Editing an antibody Fv against PG33 from Bacteroidales

Target, PG33 (the sequence may be one domain of it), whose residues are written without a prefix: MKAEGDNPMVVNHVSDSCIGAPVYFFFTLNTARLTDVSQKLNLDELARVAKKYDLHVRVTGAADSSTGTSGINDSLSQSRANFIVSELKQRGIPAERITKISRGGIADHLPTEANRHTKVELF

Starting design, heavy chain (H:) and light chain (L:), each numbered sequentially from its first residue: VH: QVQLQQSGPELVRPGVSVKISCKGSGYGNPPILLHWVKQSHAESLEWIGVILPANGAANYNQKFKDKATMTVDISSSTAYLELARLTSEDSAIYYCARVSIVEPEDEYWGQGTLVTVSS VL: DIVMTQTPKFLLVSAGDKVTITCKASQSIYNVLTWYQQKPGQSPKLLIYYADERATGVPDRFTGSGYGTDFTFTISTVQAEDLAVYFCQQGNDYPLTFGGGTKVEIK

Predicted structure:
């Protein structure tokens, strides 16, 4: 099993130390629906920190390459990124501070469900 | 109100192919996925695959990879399922089902197409 | 493939009875389980999604629960119109797979 220090299936505690570190949001297969709504607490903290330090926000959507084709996964990664961008805007992050990236299907994580995510980075 | 209209019943001989249609609307925004499902018996449902109508990208259950071909004609908002080299095991009701990516509770099924393969 | 084992296969009940149907997945599907109702001559209809959420317009007597591998669907007070075959379906991994169905008849 190829496991790294970021286990996306575990809800990460977000604080001011998250600057420069990825924060992950997980979705169910074929959707832009969060696996657990409690993940929205991390959106509140990301928005607070980004506003406190006037940071830029990079939002990267992804899908799992083992459960979809590239065309479907491109659409899923876009929808997942769009959802998180929308949630950040609702929390007061200006659109000009947000860079949106869509990676399509990836194989970065195990278990493969962990590839169904949007990653947020403050910088 | 019915959102998906499938083509009528098919009675075919073994060895030929059949092409089933599924006419819908609103395939673009919000994005949707279209699934195909086989029902051989009242208690036997099998997932054939899924297609993204916007660009025709598809993902197949490996079991059906050499049997089924899914396509979409975007200009007519019509999806197709082609079944090749039919045998009696292909006799079934075939459904299309539309599921929204952003609102997955937004799900609609076609009325089904009966395919009967007579020997 | 994730195997969905659905029990029982058949129930003959009286109006007003409680119906309980179970599905067991061969590996964790988290909460990504759907329950469908298929009345005679009709296509499947979504009742419950993500294990416990009712679709719009589905009566309160239909409930679902579970997480991981063990899932339960309940009709608290069955009515004549609930005569149908019920299916669970896992939506976590490809191929998507269905339970074997439960036929509910009202005597």
């Amino acid at each position: 099993m190829k496991a790294e220090g970021d286990n996306p299936m575990v809800v990460n505690h977000v604080s001011d130390s998250c600057i420069g570190a990825p924060v992950y949001f997980f979705f169910t297969l074929n959707t832009a629906r969060l696996t657990d709504v409690s993940q929205k607490l991390n959106l509140d903290e990301l928005a607070r920190v980004a506003k406190k330090y006037d940071l830029h926000v990079r939002v990267t959507g992804a899908a799992d390459s083992s459960t979809g084709t590239s065309g479907i996964n491109d659409s899923l990664s876009q929808s997942r990124a769009n959802f998180i961008v929308s949630e950040l805007k609702q929390r007061g992050i200006p659109a000009e501070r947000i860079t949106k990236i869509s990676r399509g299907g990836i194989a970065d994580h195990l278990p493969t469900e962990a590839n169904r995510h949007t990653k947020v980075e403050l910088f | 109100q019915v959102q998906l209209q499938q083509s009528g019943p098919e009675l075919v001989r073994p060895g030929v192919s059949v092409k089933i249609s599924c006419k819908g609307s609103g395939y673009g925004n919000p994005p949707i996925l279209l699934h195909w499902v086989k029902q051989s018996h009242a208690e036997s449902l099998e997932w054939i695959g899924v297609i993204l109508p916007a660009n025709g990208a598809a993902n197949y259950n490996q079991k059906f990879k050499d049997k089924a071909t899914m396509t979409v004609d975007i200009s007519s908002s019509t999806a197709y399922l082609e079944l090749a080299r039919l045998t009696s095991e292909d006799s079934a009701i075939y459904y299309c089902a539309r599921v929204s990516i952003v609102e997955p509770e937004d799900e609609y099924w076609g009325q089904g197409t009966l395919v009967t393969v007579s020997s | 493939d994730i195997v969905m084992t659905q029990t029982p296969k058949f129930l003959l009940v009286s109006a007003g009875d409680k119906v309980t149907i179970t599905c067991k997945a061969s590996q964790s599907i988290y909460n990504v389980l759907t329950w469908y109702q298929q009345k005679p001559g009709q296509s499947p209809k979504l009742l419950i999604y993500y294990a416990d959420e009712r679709a719009t317009g589905v009566p309160d007597r239909f409930t679902g629960s579970g997480y991981g591998t063990d899932f339960t669907f309940t009709i608290s007070t069955v009515q004549a119109e609930d005569l149908a075959v019920y299916f669970c379906q896992q939506g976590n991994d490809y191929p998507l797979t269905f339970g074997g169905g439960t036929k509910v008849e009202i005597k």

The structures and binding outcomes described here all come from computer prediction; none was measured in a laboratory.

1. The first mutant is built on the starting design, which serves as the reference until something ranks above it. It carries two edits in the light chain, L:E53->Q in CDR-L2 and L:Y94->F in CDR-L3. Together they are expected to hurt badly, so the reference stays. Before the edits, L:E53 forms a salt bridge with the target's R33, while L:Y94 packs against L29 and T67 and hydrogen-bonds to N30. Afterward the model finds no reliable placement for either residue. A likely contributor is the lost charge at L:53, since neutral glutamine cannot form a salt bridge with R33, but the pair was tested only together.

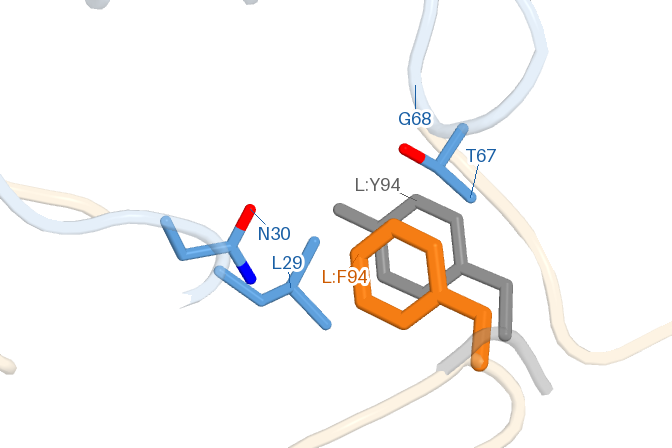
Close-up of L:Y94->F, with the old side chain in gray, the new one in orange and the target's L29, N30, T67 and G68 in blue. Throughout, dashed lines are the polar contacts of just the one model drawn; the text goes by what most predictions agree on, which may be fewer bonds.

2. The next mutant combines H:A58->W in CDR-H2 with L:N92->Y in CDR-L3. It ranks far lower than the reference, which is kept. In the reference, H:A58 only grazes the target's T69 and I72, whereas L:N92 does more: it hydrogen-bonds to E113, and its backbone hydrogen-bonds to R116. The mutant has no trustworthy pose, so its new contacts cannot be read. Both edits swap a small side chain for a large aromatic one, and crowding may be the problem, though the data cannot say at which site.

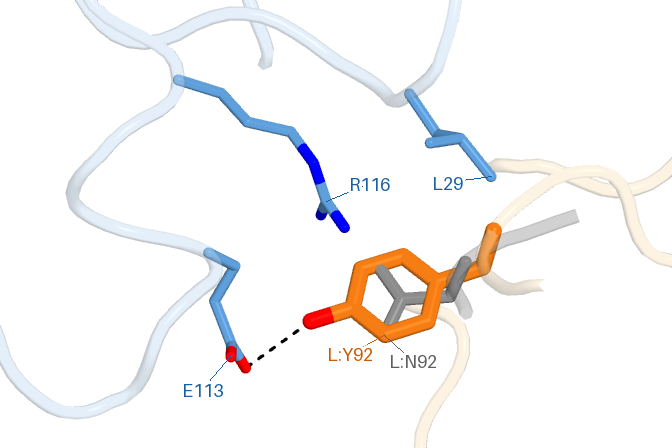
Close-up of L:N92->Y with the target's L29, E113 and R116.

3. Here H:I101->T in CDR-H3 is paired with L:Y30->D in CDR-L1. Predicted affinity decreases sharply, and the reference is unchanged. H:I101 starts out packed on the target's T31 and L76, with a backbone-to-backbone hydrogen bond to A32; L:Y30 packs on M9 and E113. Neither replacement is placed with confidence. One plausible reason lies at L:30, where aspartate puts a negative charge next to E113, which is also negative. Threonine is also smaller and more polar than isoleucine, so the blame cannot be divided.

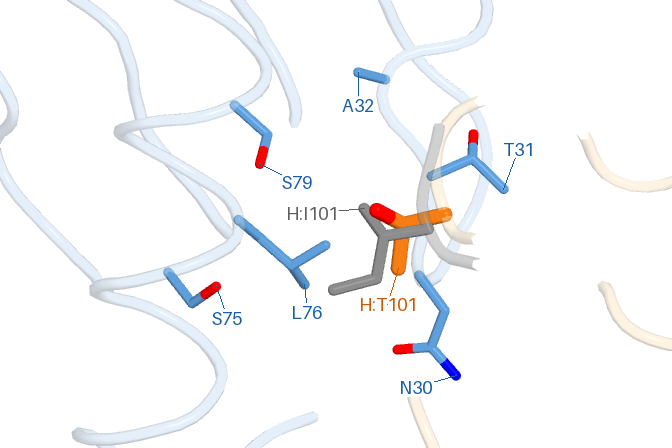
Close-up of H:I101->T with the target's N30, T31, A32, S75, L76 and S79.

4. This mutant has a single edit, H:I101->R, at the same CDR-H3 position. On its own it is expected to hurt severely, and the reference stands. The isoleucine's packing on T31 and L76 gives way to a model with no dependable pose. With only one edit, the result belongs to this position: a long, charged side chain probably suits a spot beside the greasy L76 poorly.

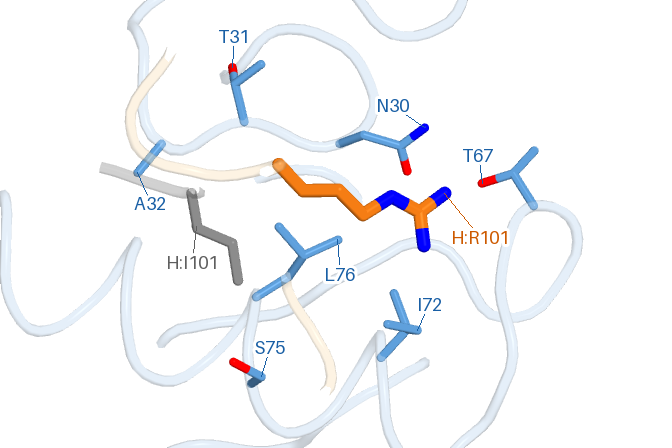
Close-up of H:I101->R with the target's N30, T31, A32, T67, I72, S75 and L76.

5. Two edits come together in this mutant: H:L33->F in CDR-H1 and L:D93->Y in CDR-L3. It falls far below the reference, which remains in place. H:L33 packs on the target's N30, and L:D93 lightly touches L29, T67 and R116. The predicted arrangement is lost after the edits. Replacing L:D93 removes a negative charge close to the positive R116, which may matter, but the larger ring at H:33 could equally be at fault.

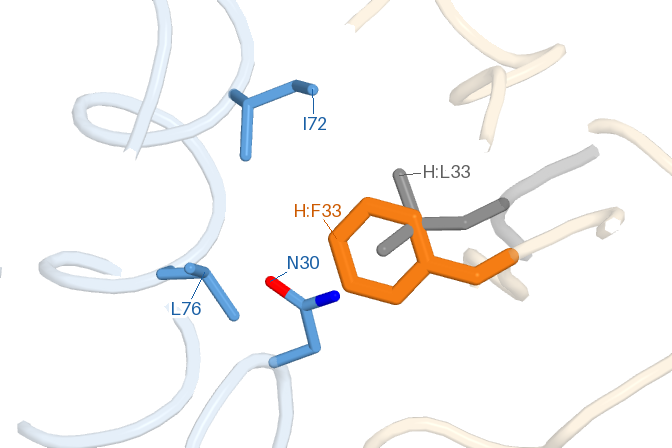
Close-up of H:L33->F with the target's N30, I72 and L76.

6. The edits this time are H:A57->I in CDR-H2 and L:N92->Q in CDR-L3. The pair is expected to hurt a great deal, leaving the reference as it was. H:A57 packs on the target's G71, a meeting of two very small residues, while L:N92 supplies the hydrogen bonds to E113 and R116 described above. No confident interface survives. Isoleucine may be too bulky against G71; glutamine keeps asparagine's chemistry but is longer. The trial does not separate the two.

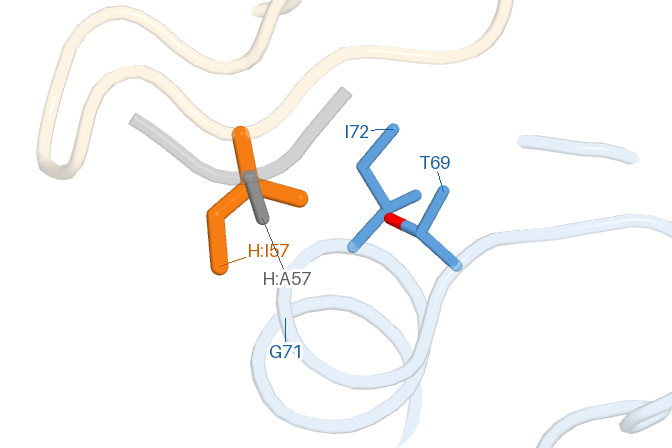
Close-up of H:A57->I with the target's T69, G71 and I72.

7. H:L33->I in CDR-H1 now joins L:Y94->R in CDR-L3. Predicted affinity drops steeply, so the reference carries on unchanged. The old leucine packs on N30; the old tyrosine packs on L29 and T67 and hydrogen-bonds to N30. The model offers no firm position for the new residues. Arginine gives up tyrosine's aromatic ring and brings a positive charge, which may be unwelcome here, yet the subtler change from leucine to isoleucine cannot be cleared.

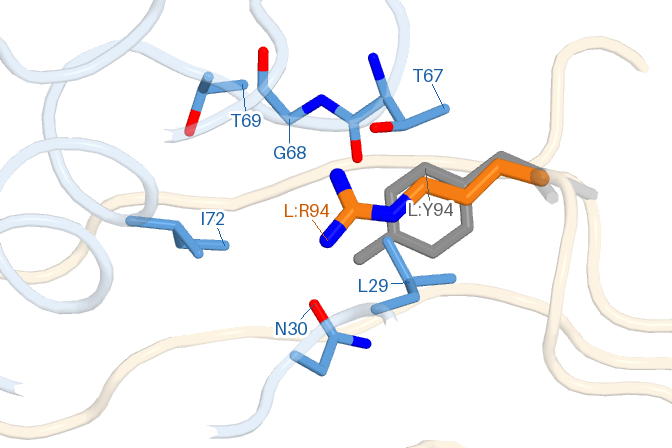
Close-up of L:Y94->R, with the mutant laid onto the earlier design's pose, beside the target's L29, N30, T67, G68, T69 and I72.

8. A lone edit follows, L:V32->M in CDR-L1. It ranks far below the reference, which is retained. The valine makes only slight contact with the target's T28, so the size of the loss is surprising, and the contacts do not account for it. Methionine is longer than valine, and the extra length may disturb the surroundings, but that is a guess.

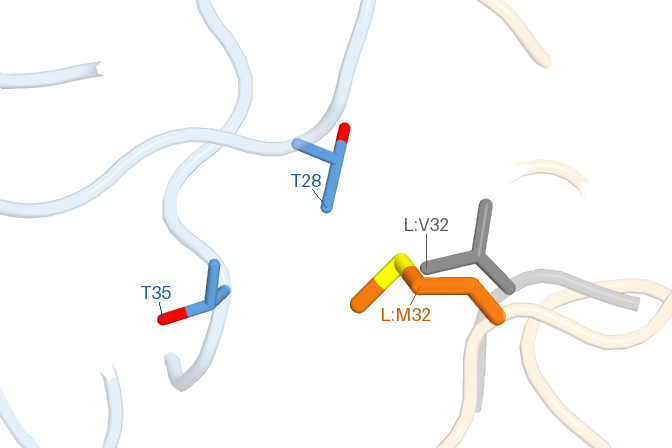
Close-up of L:V32->M with the target's T28 and T35.

9. This mutant changes H:P31->E in CDR-H1 and H:E103->R in CDR-H3. It is expected to help, and it becomes the new reference. The edited residues themselves show little: H:31 goes from brushing S75 and S79 to brushing S79 alone, and H:103 has no steady target contact before or after. The visible gains are nearby, where the backbone of H:P30 now hydrogen-bonds to S75 and H:I101 also packs on N30. Losing the rigid proline at H:31 may let the loop settle differently, but the edits were not tried separately.

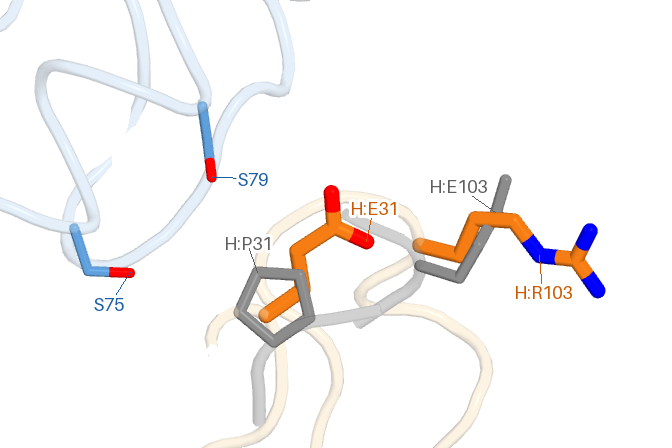
Close-up of H:P31->E and H:E103->R with the target's S75 and S79.

10. Built on the new reference, this mutant pairs L:Y50->W in CDR-L2 with L:D93->T in CDR-L3. Predicted affinity decreases heavily, and the reference holds. L:Y50 hydrogen-bonds to the target's T28 and packs on T28 and R33; L:D93 lightly touches L29 and T67. With the edits, the pose is no longer dependable. Tryptophan stays aromatic but lacks tyrosine's hydroxyl, a possible reason, while threonine again removes the negative charge at L:93.

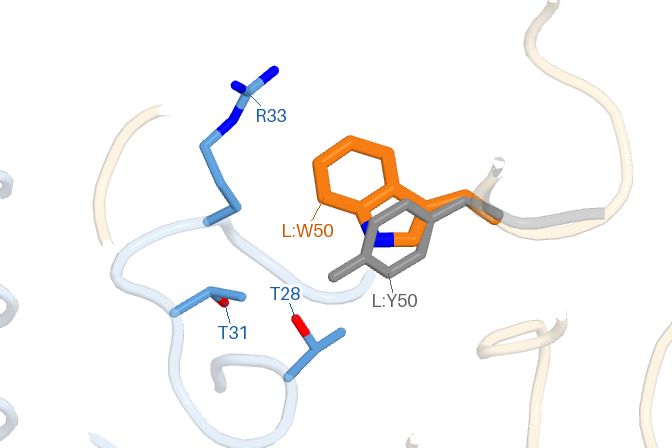
Close-up of L:Y50->W with the target's T28, T31 and R33.

11. The same tyrosine is edited again, L:Y50->L, alongside H:P104->Q in CDR-H3. The mutant ranks far lower and is set aside. H:P104 packs on T31 and R33, so both edited residues border the target's R33. Neither is placed reliably after the change. Leucine has neither the ring nor the hydroxyl of tyrosine, which probably costs contact with T28 and R33; polar glutamine in place of proline may add to the harm.

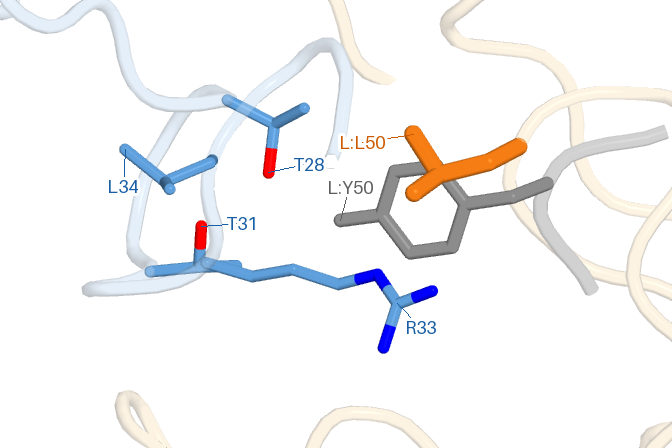
Close-up of L:Y50->L with the target's T28, T31, R33 and L34.

12. A single edit, L:A55->H, sits in CDR-L2. Its rank is higher than the reference's, and it takes over that role. The contacts offer no explanation, because neither alanine nor histidine at this position steadily touches the target. The benefit could be indirect, but nothing in the model shows how.

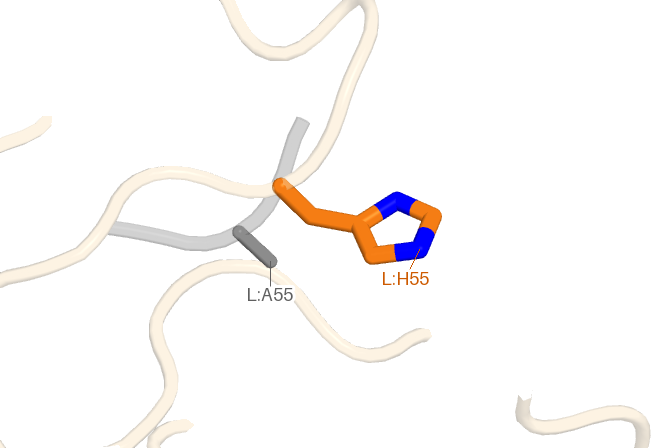
Close-up of L:A55->H, with no target residue near enough to be drawn.

13. H:I101->L in CDR-H3 and L:G91->P in CDR-L3 are combined next. The mutant is expected to hurt badly, and the reference stays. Unusually, the contacts look almost intact: H:101 still packs on L76 and keeps its backbone bond to A32, trading T31 for N30, while L:91 brushes L29 as before. So contacts alone do not explain the fall. Proline is far more rigid than glycine and may strain the loop, but leucine's different shape is also a candidate.

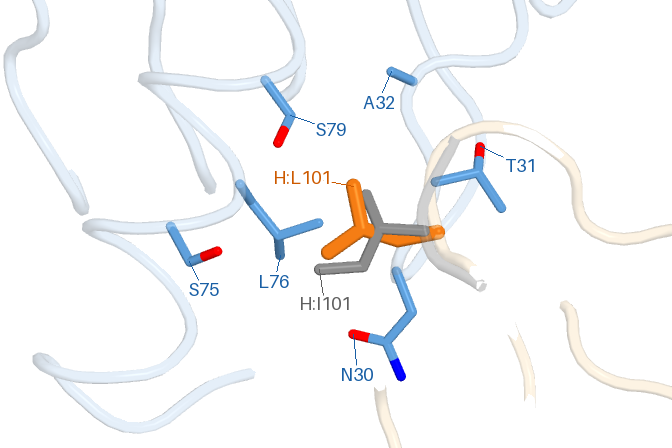
Close-up of H:I101->L with the target's N30, T31, A32, S75, L76 and S79.

14. Two small enlargements are made together, L:V32->I in CDR-L1 and L:G91->A in CDR-L3. Predicted affinity decreases, though less drastically than in most losing mutants so far, and the reference is kept. Isoleucine packs on T28 just as valine does, and position L:91 still grazes L29. With the listed contacts unchanged, the cause stays open; a little extra bulk in a tight region is one possibility.

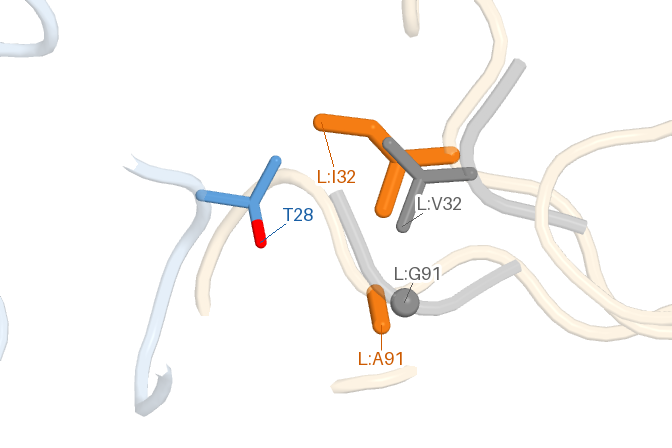
Close-up of L:V32->I and L:G91->A with the target's T28.

15. H:I101->K in CDR-H3 comes with L:V32->T in CDR-L1. It ranks far lower, and the reference does not move. The isoleucine's packing on T31 and L76 and the valine's packing on T28 both lose their confident placement. Lysine, like the arginine tried alone at H:101, puts a charge where a greasy side chain had packed, which probably does harm. Threonine is close to valine in size but more polar, and its share is unknown.

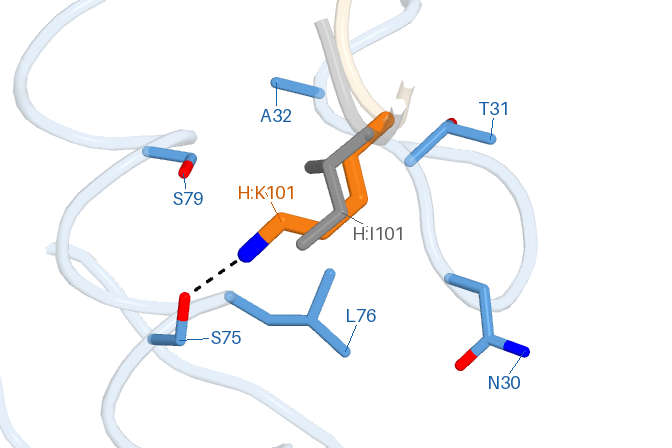
Close-up of H:I101->K with the target's N30, T31, A32, S75, L76 and S79.

16. The edits here are H:N55->K in CDR-H2 and L:Y94->E in CDR-L3. Together they are expected to help, and the mutant becomes the reference. H:N55 had hydrogen-bonded to the backbone of G71; the longer lysine packs on G71 and hydrogen-bonds to S75. L:Y94 had packed on L29, N30 and T67 and hydrogen-bonded to N30; glutamate keeps only the T67 packing and hydrogen-bonds to the backbone of G68. Elsewhere H:N59 now packs on T69, while the H:P30 backbone bond to S75 disappears. The new polar contacts may outweigh the lost ones, but the credit cannot be split.

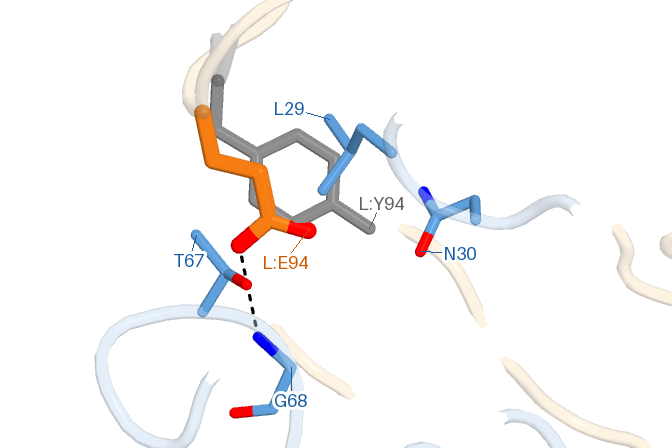
Close-up of L:Y94->E with the target's L29, N30, T67 and G68.

The best design overall is this sixteenth mutant. It holds H:P31->E, H:E103->R, L:A55->H, H:N55->K and L:Y94->E, ranks far above the starting design, and has a confidently predicted interface.

Final design, heavy and light chains: VH: QVQLQQSGPELVRPGVSVKISCKGSGYGNPEILLHWVKQSHAESLEWIGVILPAKGAANYNQKFKDKATMTVDISSSTAYLELARLTSEDSAIYYCARVSIVRPEDEYWGQGTLVTVSS VL: DIVMTQTPKFLLVSAGDKVTITCKASQSIYNVLTWYQQKPGQSPKLLIYYADERHTGVPDRFTGSGYGTDFTFTISTVQAEDLAVYFCQQGNDEPLTFGGGTKVEIK

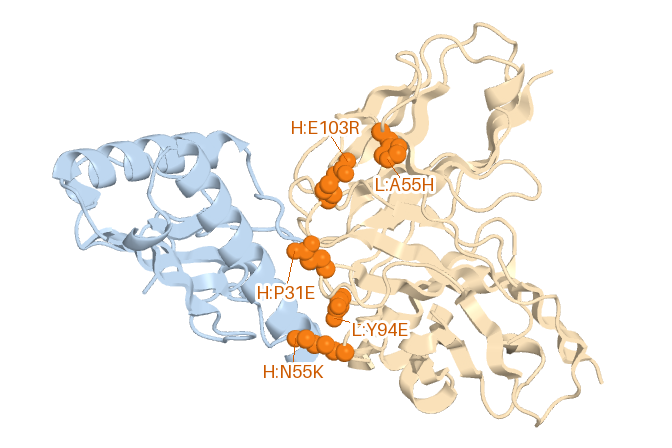
The whole final complex, with the target in pale blue, the binder in pale orange and the side chains that differ from the start as orange spheres.

For this target, the predictions favor a greasy center on the heavy chain. H:I101 packs on T31 and L76, and arginine there fails on its own; threonine, lysine and leucine fail too, but only in company. Isoleucine is the side chain to keep. H:L33, against N30, and H:P104, against T31 and R33, are also best left alone, though their replacements were never tested singly. Next to G71, the small H:A57 is favored, and a lysine at H:55 appears in the best design, reaching S75.

On the light chain, the predictions favor negative charge facing the target's arginines: L:E53 pairs with R33, and L:D93 pairs with R116 in the final model. L:Y50 seems to need both its ring and its hydroxyl near T28 and R33, and L:N92 keeps its bonds to E113 and R116. L:V32 tolerates no tested change, with methionine failing alone. L:94 is more open: phenylalanine and arginine sit in losing pairs, glutamate in a winning one.

What to avoid, on this evidence, is charge at H:101, added length at L:32, and, more tentatively, bulk beside G71 or loss of charge near R33 and R116. Not every gain comes from touching the target, as L:A55->H shows, and its cause remains unexplained.